# Reworking a Minibinder Against Arginine Decarboxylase, Edit by Edit

The target is arginine decarboxylase from *Alteromonas*; the chain used here may be a single domain of it.

Target sequence: MLVVPYHIEQFKNCILVTLRGDWDMATNIRYLGELSDCLKRRSGKPFHLIVDMRSWQDPKSDSNMRMKSTIRLDRRNQLSELWLEDENSDTGHIVENFFADVSFPLDRTQSLTEFFSLCETKAEPLVVEYIKSWVAQNS

Starting minibinder, 94 residues: SKLQKKIIKEVLEFLKELLEVFEKAFADEPSFDKEAFLKKVKEELAEDEEDNDDEVIEILEKIYDEIKDKVSITRTVIKIIVNMVRNLIKEYKQ

Every structure and every verdict on binding below was computed rather than measured, so better and worse here mean predicted to be better or worse.

## Ala25→Phe

The first candidate changed one residue in the binder's first helix. In the parent sequence, the small Ala25 packed against the target's Ala26 and Arg30. The replacement, Phe, put a large aromatic ring in its place.

The Ala25→Phe mutant was predicted to bind the target less avidly than the parent sequence, so Ala25 stayed. Phe25 still packed against the target's Ala26, and its own backbone made a hydrogen bond to Arg30. Binder Leu18 gained a contact with the target's Met25, but Phe14 lost Thr70 and Phe22 lost Ile29. A likely reason is size: the bulky ring may have disturbed neighbors that had been well placed around a small residue.

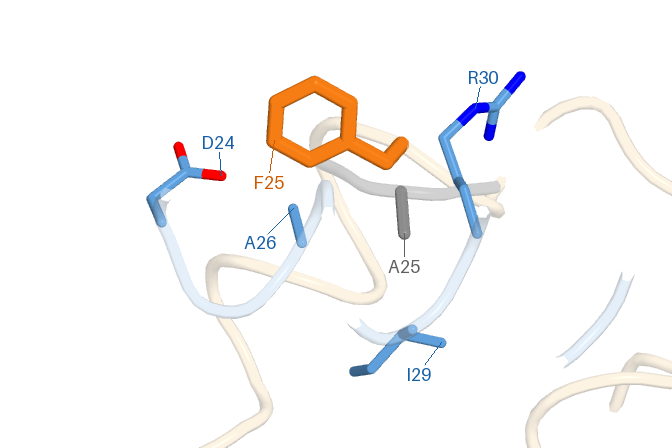
Close-up of Ala25→Phe, with the old side chain in gray, the new one in orange and the target's Asp24, Ala26, Ile29 and Arg30 in blue. Each close-up shows one of several predicted models, with close polar atoms joined by dashes; some don't hold up in repeat predictions, and the text doesn't count them.

## Lys24→Gln

Next door on the same helix, binder Lys24 formed a salt bridge with the target's Asp24 and packed against the target's Ala26. The replacement, Gln, is polar and still fairly long, but carries no charge.

In this model, Lys24→Gln appeared to leave the binder much worse at binding the target, and the parent sequence was kept. The model could not place Gln24 reliably against the target, so there were no new contacts to read. The loss of the positive charge facing Asp24 is the probable cause, since a neutral side chain cannot form that salt bridge.

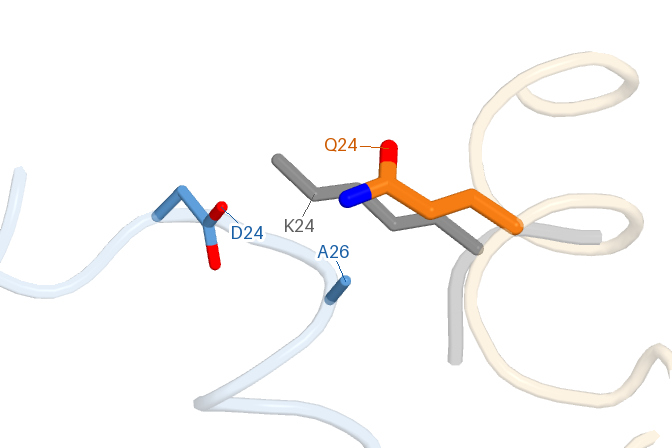
Close-up of Lys24→Gln beside the target's Asp24 and Ala26.

## Phe22→Tyr with Lys24→Tyr

This candidate carried two replacements in the first helix. Phe22 packed against the target's Ile29, while Lys24 held its salt bridge to Asp24 and its contact with Ala26. Both became Tyr, which added a hydroxyl group at position 22 and swapped a charged chain for an aromatic one at position 24.

The pair is worth a look, because it was predicted to impair binding to the target severely. The parent sequence stood. Neither tyrosine settled into a dependable position in the model. Losing the positive charge at position 24 may have contributed, but the two changes were made together, so the damage cannot be divided between them.

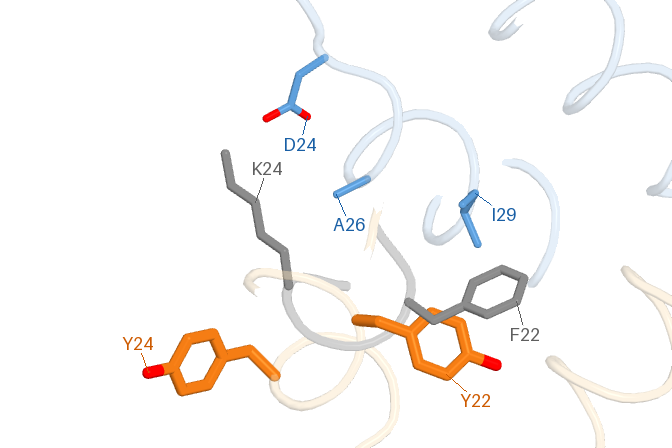
Close-up of Phe22→Tyr and Lys24→Tyr near the target's Asp24, Ala26 and Ile29.

## Glu17→Ile with Val21→Met

Two more first-helix positions changed together. Binder Glu17 formed a salt bridge with the target's Arg66, and Val21 packed against the target's Met25 and Ala26. The replacements put a greasy, uncharged Ile at 17 and a longer, more flexible Met at 21.

The double change was predicted to hurt binding badly, and it was not carried forward. Neither new side chain had a trustworthy placement. Ile17 could not pair with Arg66, and Met21 needed more room than Val, but this candidate alone does not show which of the two mattered.

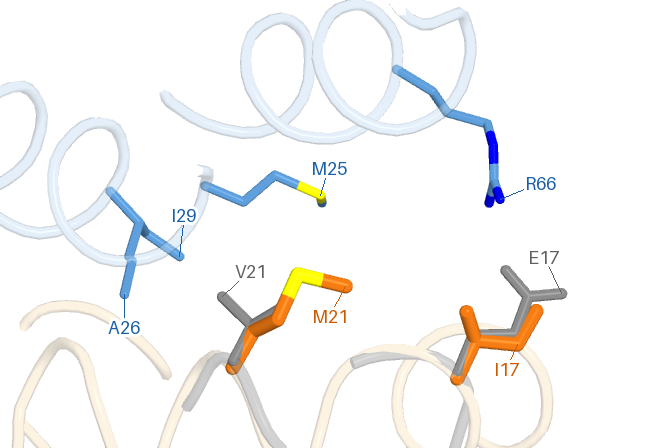
Close-up of Glu17→Ile and Val21→Met, laid onto the earlier design's pose, with the target's Met25, Ala26, Ile29 and Arg66.

## Thr76→Ser

Attention moved to the binder's fourth helix. Thr76 sat at the edge of the interface, making only marginal contact with the target's Ile29, Gly33 and Ile71. The Ser replacement kept the hydroxyl group and removed a methyl group.

The Thr76→Ser mutant was expected to bind the target less avidly than the parent sequence, so Thr76 remained. Ser76 made no lasting contact with the target, and nearby Ile80 on the binder lost its packing against the target's Ile29. The missing methyl may explain this, as it took a little nonpolar surface away from a largely greasy neighborhood.

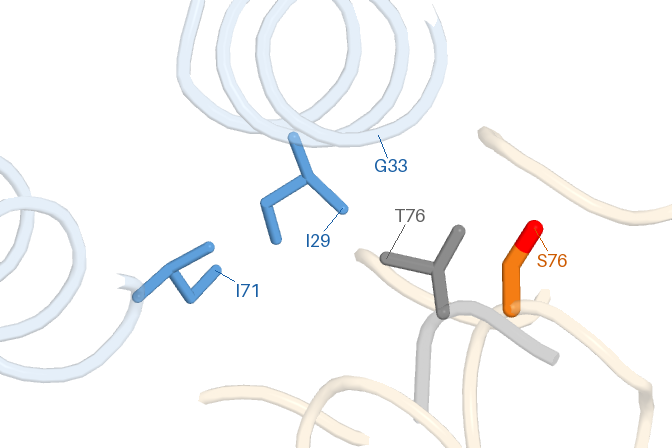
Close-up of Thr76→Ser near the target's Ile29, Gly33 and Ile71.

## Phe26→Leu

Back in the first helix, binder Phe26 packed against the target's Ile29. Leu is also nonpolar, but smaller and without a ring.

In this model, Phe26→Leu appeared to leave the binder no better or worse at binding the target. The parent sequence was retained. Leu26 kept the contact with Ile29, and binder Ala25 now reached Ile29 too, while binder Ile80 lost it. One nonpolar side chain seems to have stood in for another here, with no sign that the aromatic ring was essential.

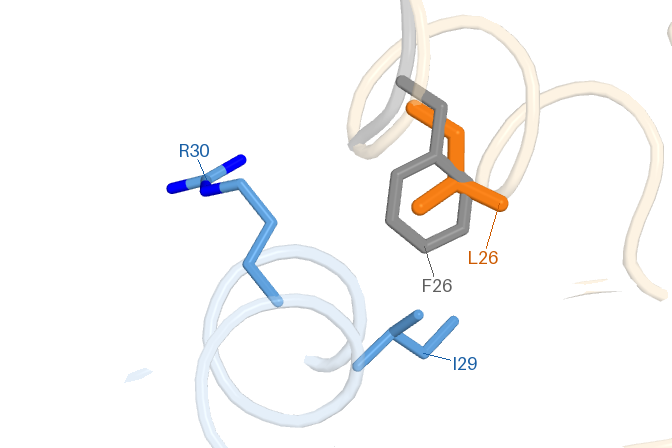
Close-up of Phe26→Leu with the target's Ile29 and Arg30.

## Val21→Ile

Val21, which packed against the target's Met25 and Ala26, now changed on its own. Ile has the same branched, greasy character and is only one carbon larger.

Val21→Ile is worth a look, because it was predicted to impair binding to the target greatly. Val21 stayed in the parent sequence. The model gave Ile21 no reliable position. With polarity unchanged, the extra bulk is the natural suspect, which would suggest a tight fit around this position.

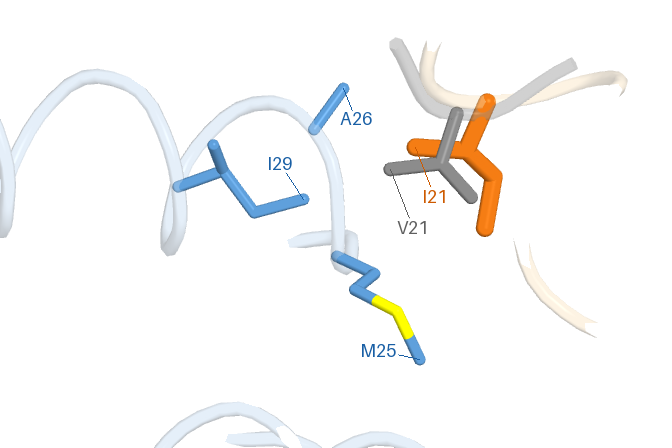
Close-up of Val21→Ile against the target's Met25, Ala26 and Ile29.

## Ala25→Arg

Position 25 came up again, this time with a long, positively charged replacement. Ala25 in the parent sequence still packed against the target's Ala26 and Arg30.

The Ala25→Arg change was predicted to hurt binding, and by a wide margin, so Ala25 was kept. Arg25 could not be placed with any assurance. A large side chain carrying the same charge as the target's nearby Arg30 was probably a poor match for a spot that had held a methyl group.

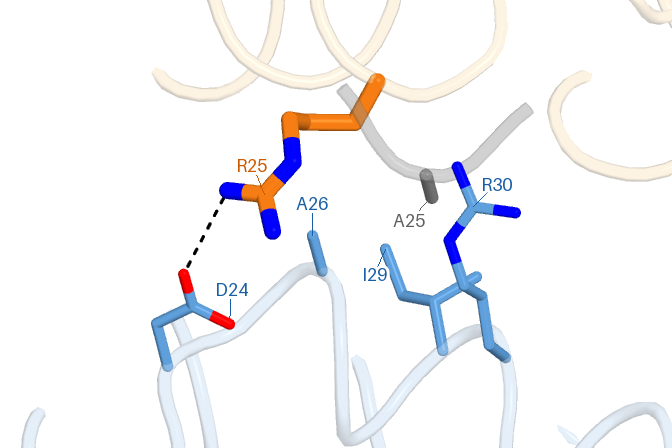
Close-up of Ala25→Arg near the target's Asp24, Ala26, Ile29 and Arg30.

## Asn87→Ile

Binder Asn87, in the fourth helix, had no lasting contact with the target. The replacement exchanged its polar side chain for a nonpolar, branched one.

The Asn87→Ile mutant was predicted to bind the target more avidly than the parent sequence, and it became the new parent. Yet Ile87 made no lasting contact either. Elsewhere, binder Phe22 lost its packing on the target's Ile29, binder Asn83 lost its packing on Thr70, and binder Lys40 came near the target's Lys40, a pairing of like charges. These contacts do not explain the gain.

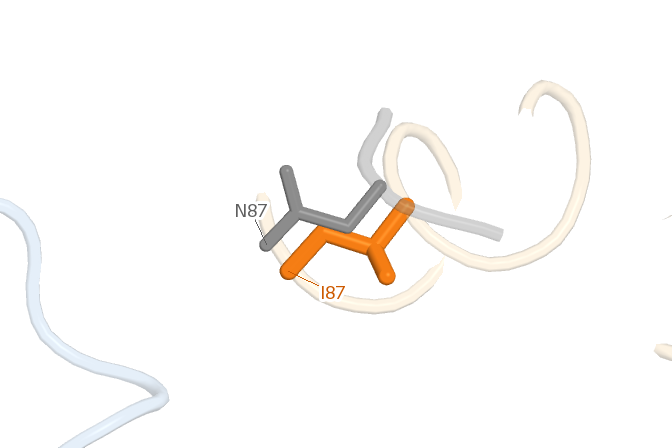
Close-up of Asn87→Ile, where no target residue is close enough to be drawn.

## Asn83→Trp

One helical turn back from position 87, the side chain of binder Asn83 formed a hydrogen bond to the backbone of the target's Thr70. Trp replaced this compact polar group with the largest of the natural side chains.

In this model, Asn83→Trp appeared to leave the binder far worse at binding the target. Asn83 was retained. Trp83 had no dependable placement. Its bulk probably did not suit a position where a small polar side chain had been bonded to the target's backbone.

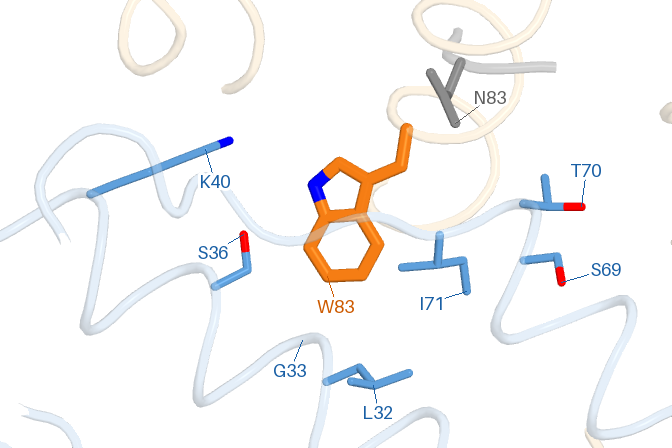
Close-up of Asn83→Trp, with the target's Ser69, Thr70, Ile71 and Lys40 among the residues drawn.

## Glu47→Gly

In the binder's second helix, Glu47 packed against the target's Lys40 and formed salt bridges with Lys40 and Arg72. Gly removed the side chain altogether.

Glu47→Gly is worth a look, because it was predicted to impair binding to the target. Glu47 stayed. Gly47 kept only a hydrogen bond from its own backbone to the target's Arg76. There were gains elsewhere: binder Phe22 packed on Ile29, Lys79 on Ser36 and Asn83 on Thr70. Binder Ile80 lost Ile29, and binder Lys40 moved away from the target's Lys40. Glycine's added backbone flexibility may have contributed, though the contacts do not settle the matter.

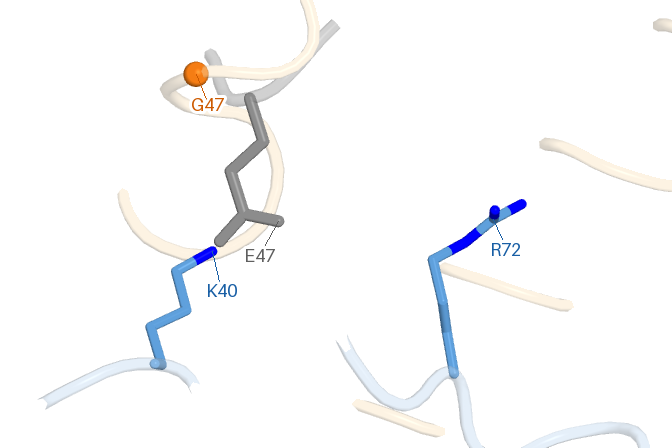
Close-up of Glu47→Gly beside the target's Lys40 and Arg72.

## Leu18→His

Binder Leu18, in the first helix, packed against the target's Met67. His brought a flat aromatic ring with more polar character.

The Leu18→His change was predicted to help binding, and it joined Asn87→Ile in the parent sequence. His18 packed against both Met25 and Met67 of the target. Around it, binder Phe22 packed on Ile29 and Met67, and Ala25 on Ile29, although Ile80 lost Ile29. The aromatic ring may simply have packed well against the two methionines.

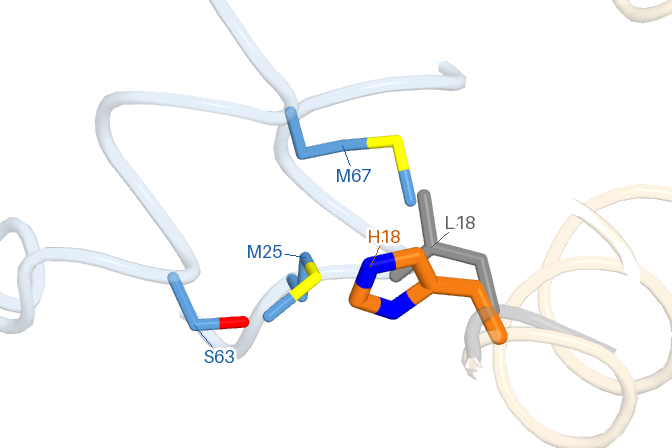
Close-up of Leu18→His with the target's Met25, Ser63 and Met67.

## Lys79→Arg

Binder Lys79, in the fourth helix, formed a salt bridge with the target's Asp37 while lying near the like-charged Lys40. Arg kept the positive charge on a larger head group.

The Lys79→Arg mutant was expected to bind the target less avidly than the parent sequence, so Lys79 remained. Arg79 made the same salt bridge to Asp37 and sat near the same Lys40. The listed contacts therefore give no reason for the loss.

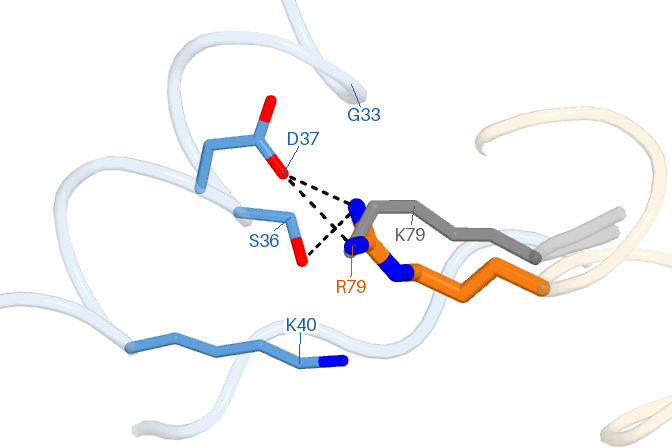
Close-up of Lys79→Arg near the target's Gly33, Ser36, Asp37 and Lys40.

## Glu17→Asp

Binder Glu17 still held its salt bridge with the target's Arg66. Asp carries the same negative charge on a side chain one carbon shorter.

In this model, Glu17→Asp appeared to leave the binder no better or worse at binding the target, and the parent sequence was left alone. Asp17 made no lasting contact, probably because it was too short to keep hold of Arg66. Losing that salt bridge carried no visible predicted cost.

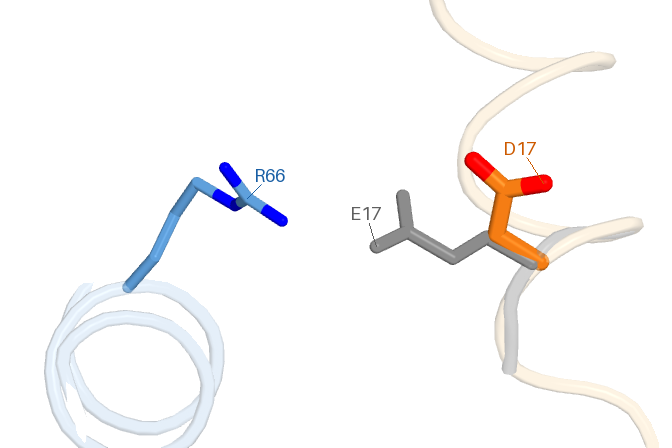
Close-up of Glu17→Asp beside the target's Arg66.

## Val11→Thr with Val41→Ala

This candidate changed two binder residues that had no lasting contact with the target: Val11 in the first helix and Val41 in the second. Thr is close to Val in size but more polar, and Ala is smaller.

The pair is worth a look, because it was predicted to improve binding to the target. Both replacements entered the parent sequence. Neither new residue touched the target. Binder Ile80 gained packing on Met67, while Glu17 lost its salt bridge with Arg66. Those shifts do not clearly account for the gain, and neither replacement can claim it alone.

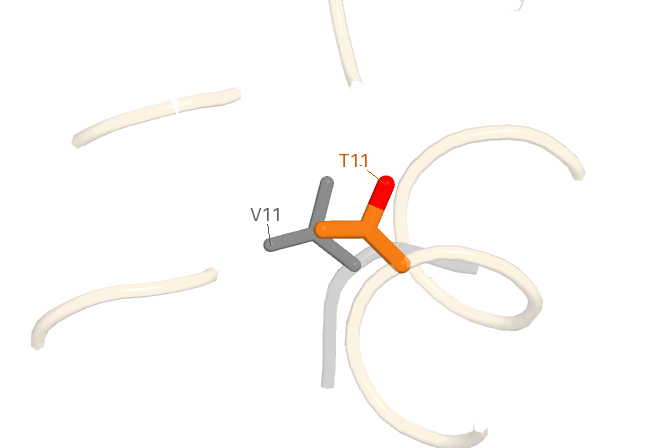
Close-up of Val11→Thr, from the candidate that also carried Val41→Ala, with no target residue close enough to be drawn.

## Phe22→Asp with Ala25→Met

Both replacements fell in the first helix. Binder Phe22 packed against the target's Ile29 and Met67. Ala25 packed on Ala26 and Ile29, and its backbone formed a hydrogen bond to Arg30. Asp introduced a negative charge at 22, and Met a longer chain at 25.

The double change was predicted to hurt binding severely, and the parent sequence was kept. Neither residue could be placed reliably. A charged group facing Ile29 and Met67 is a plausible culprit, but the larger residue at 25 may share the blame.

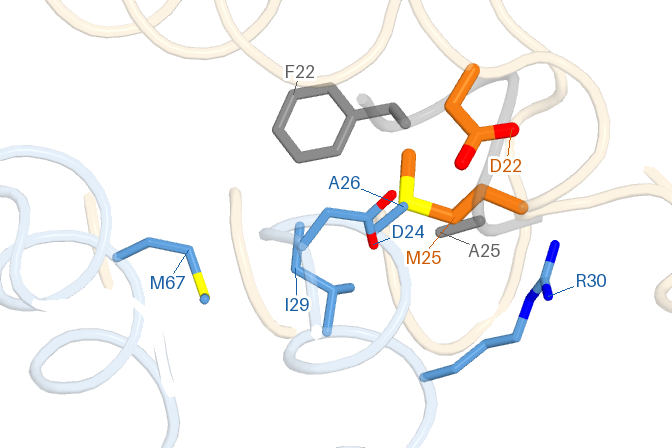
Close-up of Phe22→Asp and Ala25→Met near the target's Ala26, Ile29, Arg30 and Met67.

## Arg86→Asp

Binder Arg86, in the fourth helix, lay close to the target's Arg72, so two positive charges faced each other. Asp reversed the charge on the binder's side.

The Arg86→Asp mutant was predicted to bind the target just as the parent sequence does, and Arg86 stayed. Asp86 did form a salt bridge with Arg72. Any benefit from pairing opposite charges may have been too small to show, or offset elsewhere.

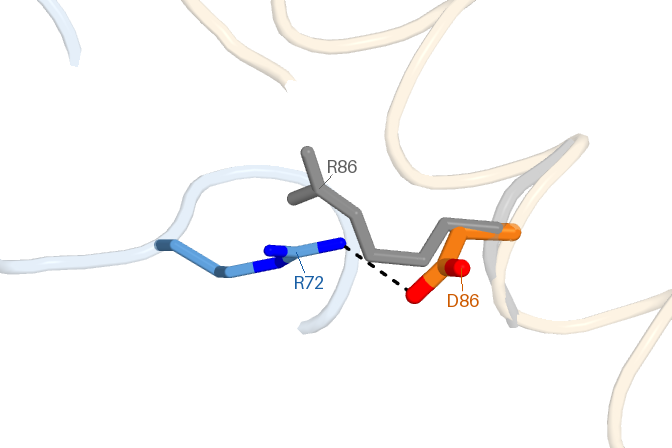
Close-up of Arg86→Asp beside the target's Arg72.

## Lys24→Arg with Glu47→Pro

This candidate paired a first-helix change with one in the second. Binder Lys24 had its salt bridge to Asp24 and packing on Ala26; Glu47 packed on and formed a salt bridge with the target's Lys40. Arg preserved the charge at 24, while Pro removed it at 47.

In this model, the two replacements together appeared to leave the binder no better or worse at binding the target, so neither was adopted. Arg24 reproduced both of Lys24's contacts, as its matching charge would suggest. Pro47 made no lasting contact. A small effect from one could still have masked an opposite effect from the other.

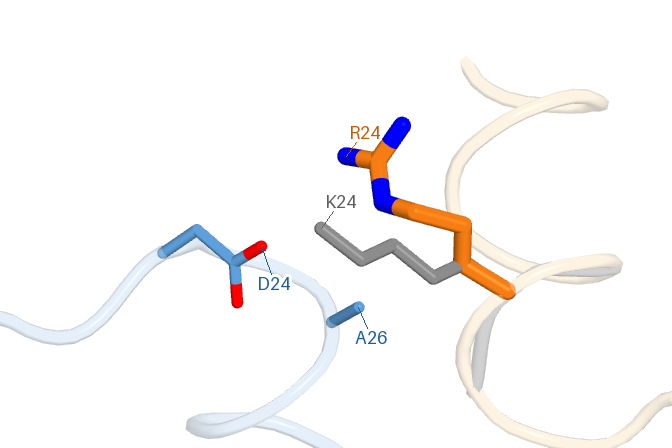
Close-up of Lys24→Arg, from the candidate that also carried Glu47→Pro, with the target's Asp24 and Ala26.

## The best design

The best design overall was the parent sequence carrying Asn87→Ile, Leu18→His, Val11→Thr and Val41→Ala. It was predicted to bind far better than the starting minibinder, through a confidently modelled interface.

Final sequence: SKLQKKIIKETLEFLKEHLEVFEKAFADEPSFDKEAFLKKAKEELAEDEEDNDDEVIEILEKIYDEIKDKVSITRTVIKIIVNMVRILIKEYKQ

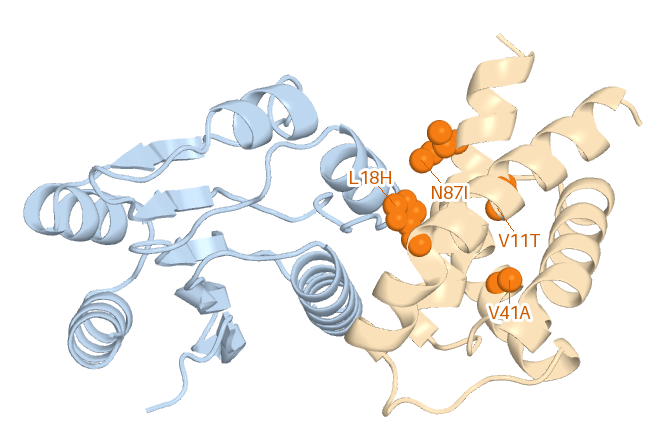
The whole final complex, with the target in pale blue, the binder in pale orange and the side chains that differ from the start as orange spheres.

## What this target wants from a binder

The predictions favor a first helix that lays a mostly nonpolar face on the target, with one well-placed positive charge. Position 21 favors Val: even one extra carbon was costly. Position 25 favors Ala, as Phe and Arg both did worse and Met failed in company with another change. Position 22 appears to favor a plain aromatic Phe against Ile29 and Met67, though its polar and charged replacements were only tried alongside others. Position 26 accepted either Phe or Leu. At position 18, His was favored over Leu beside Met25 and Met67.

Position 24 favors a positive charge opposite the target's Asp24. Gln was strongly disfavored, while Arg kept the contacts. On the fourth helix, Asn83 suits the backbone of Thr70 and Trp does not. Lys79 was favored over Arg opposite Asp37, for reasons the contacts leave open, and Thr76 was favored over Ser.

Not every salt bridge earned its place. Shortening Glu17 cost nothing visible, and giving Arg86 a new partner in Arg72 gained nothing. Glu47 was preferred to Gly, yet Pro there was tolerated alongside Lys24→Arg, so the need for its charge remains uncertain.

The predictions advise against bulk at positions 21, 25 and 83, and against losing the positive charge at 24. They also favor looking beyond direct contacts: Ile87, and Thr11 and Ala41 as a pair, came with predicted gains without touching the target.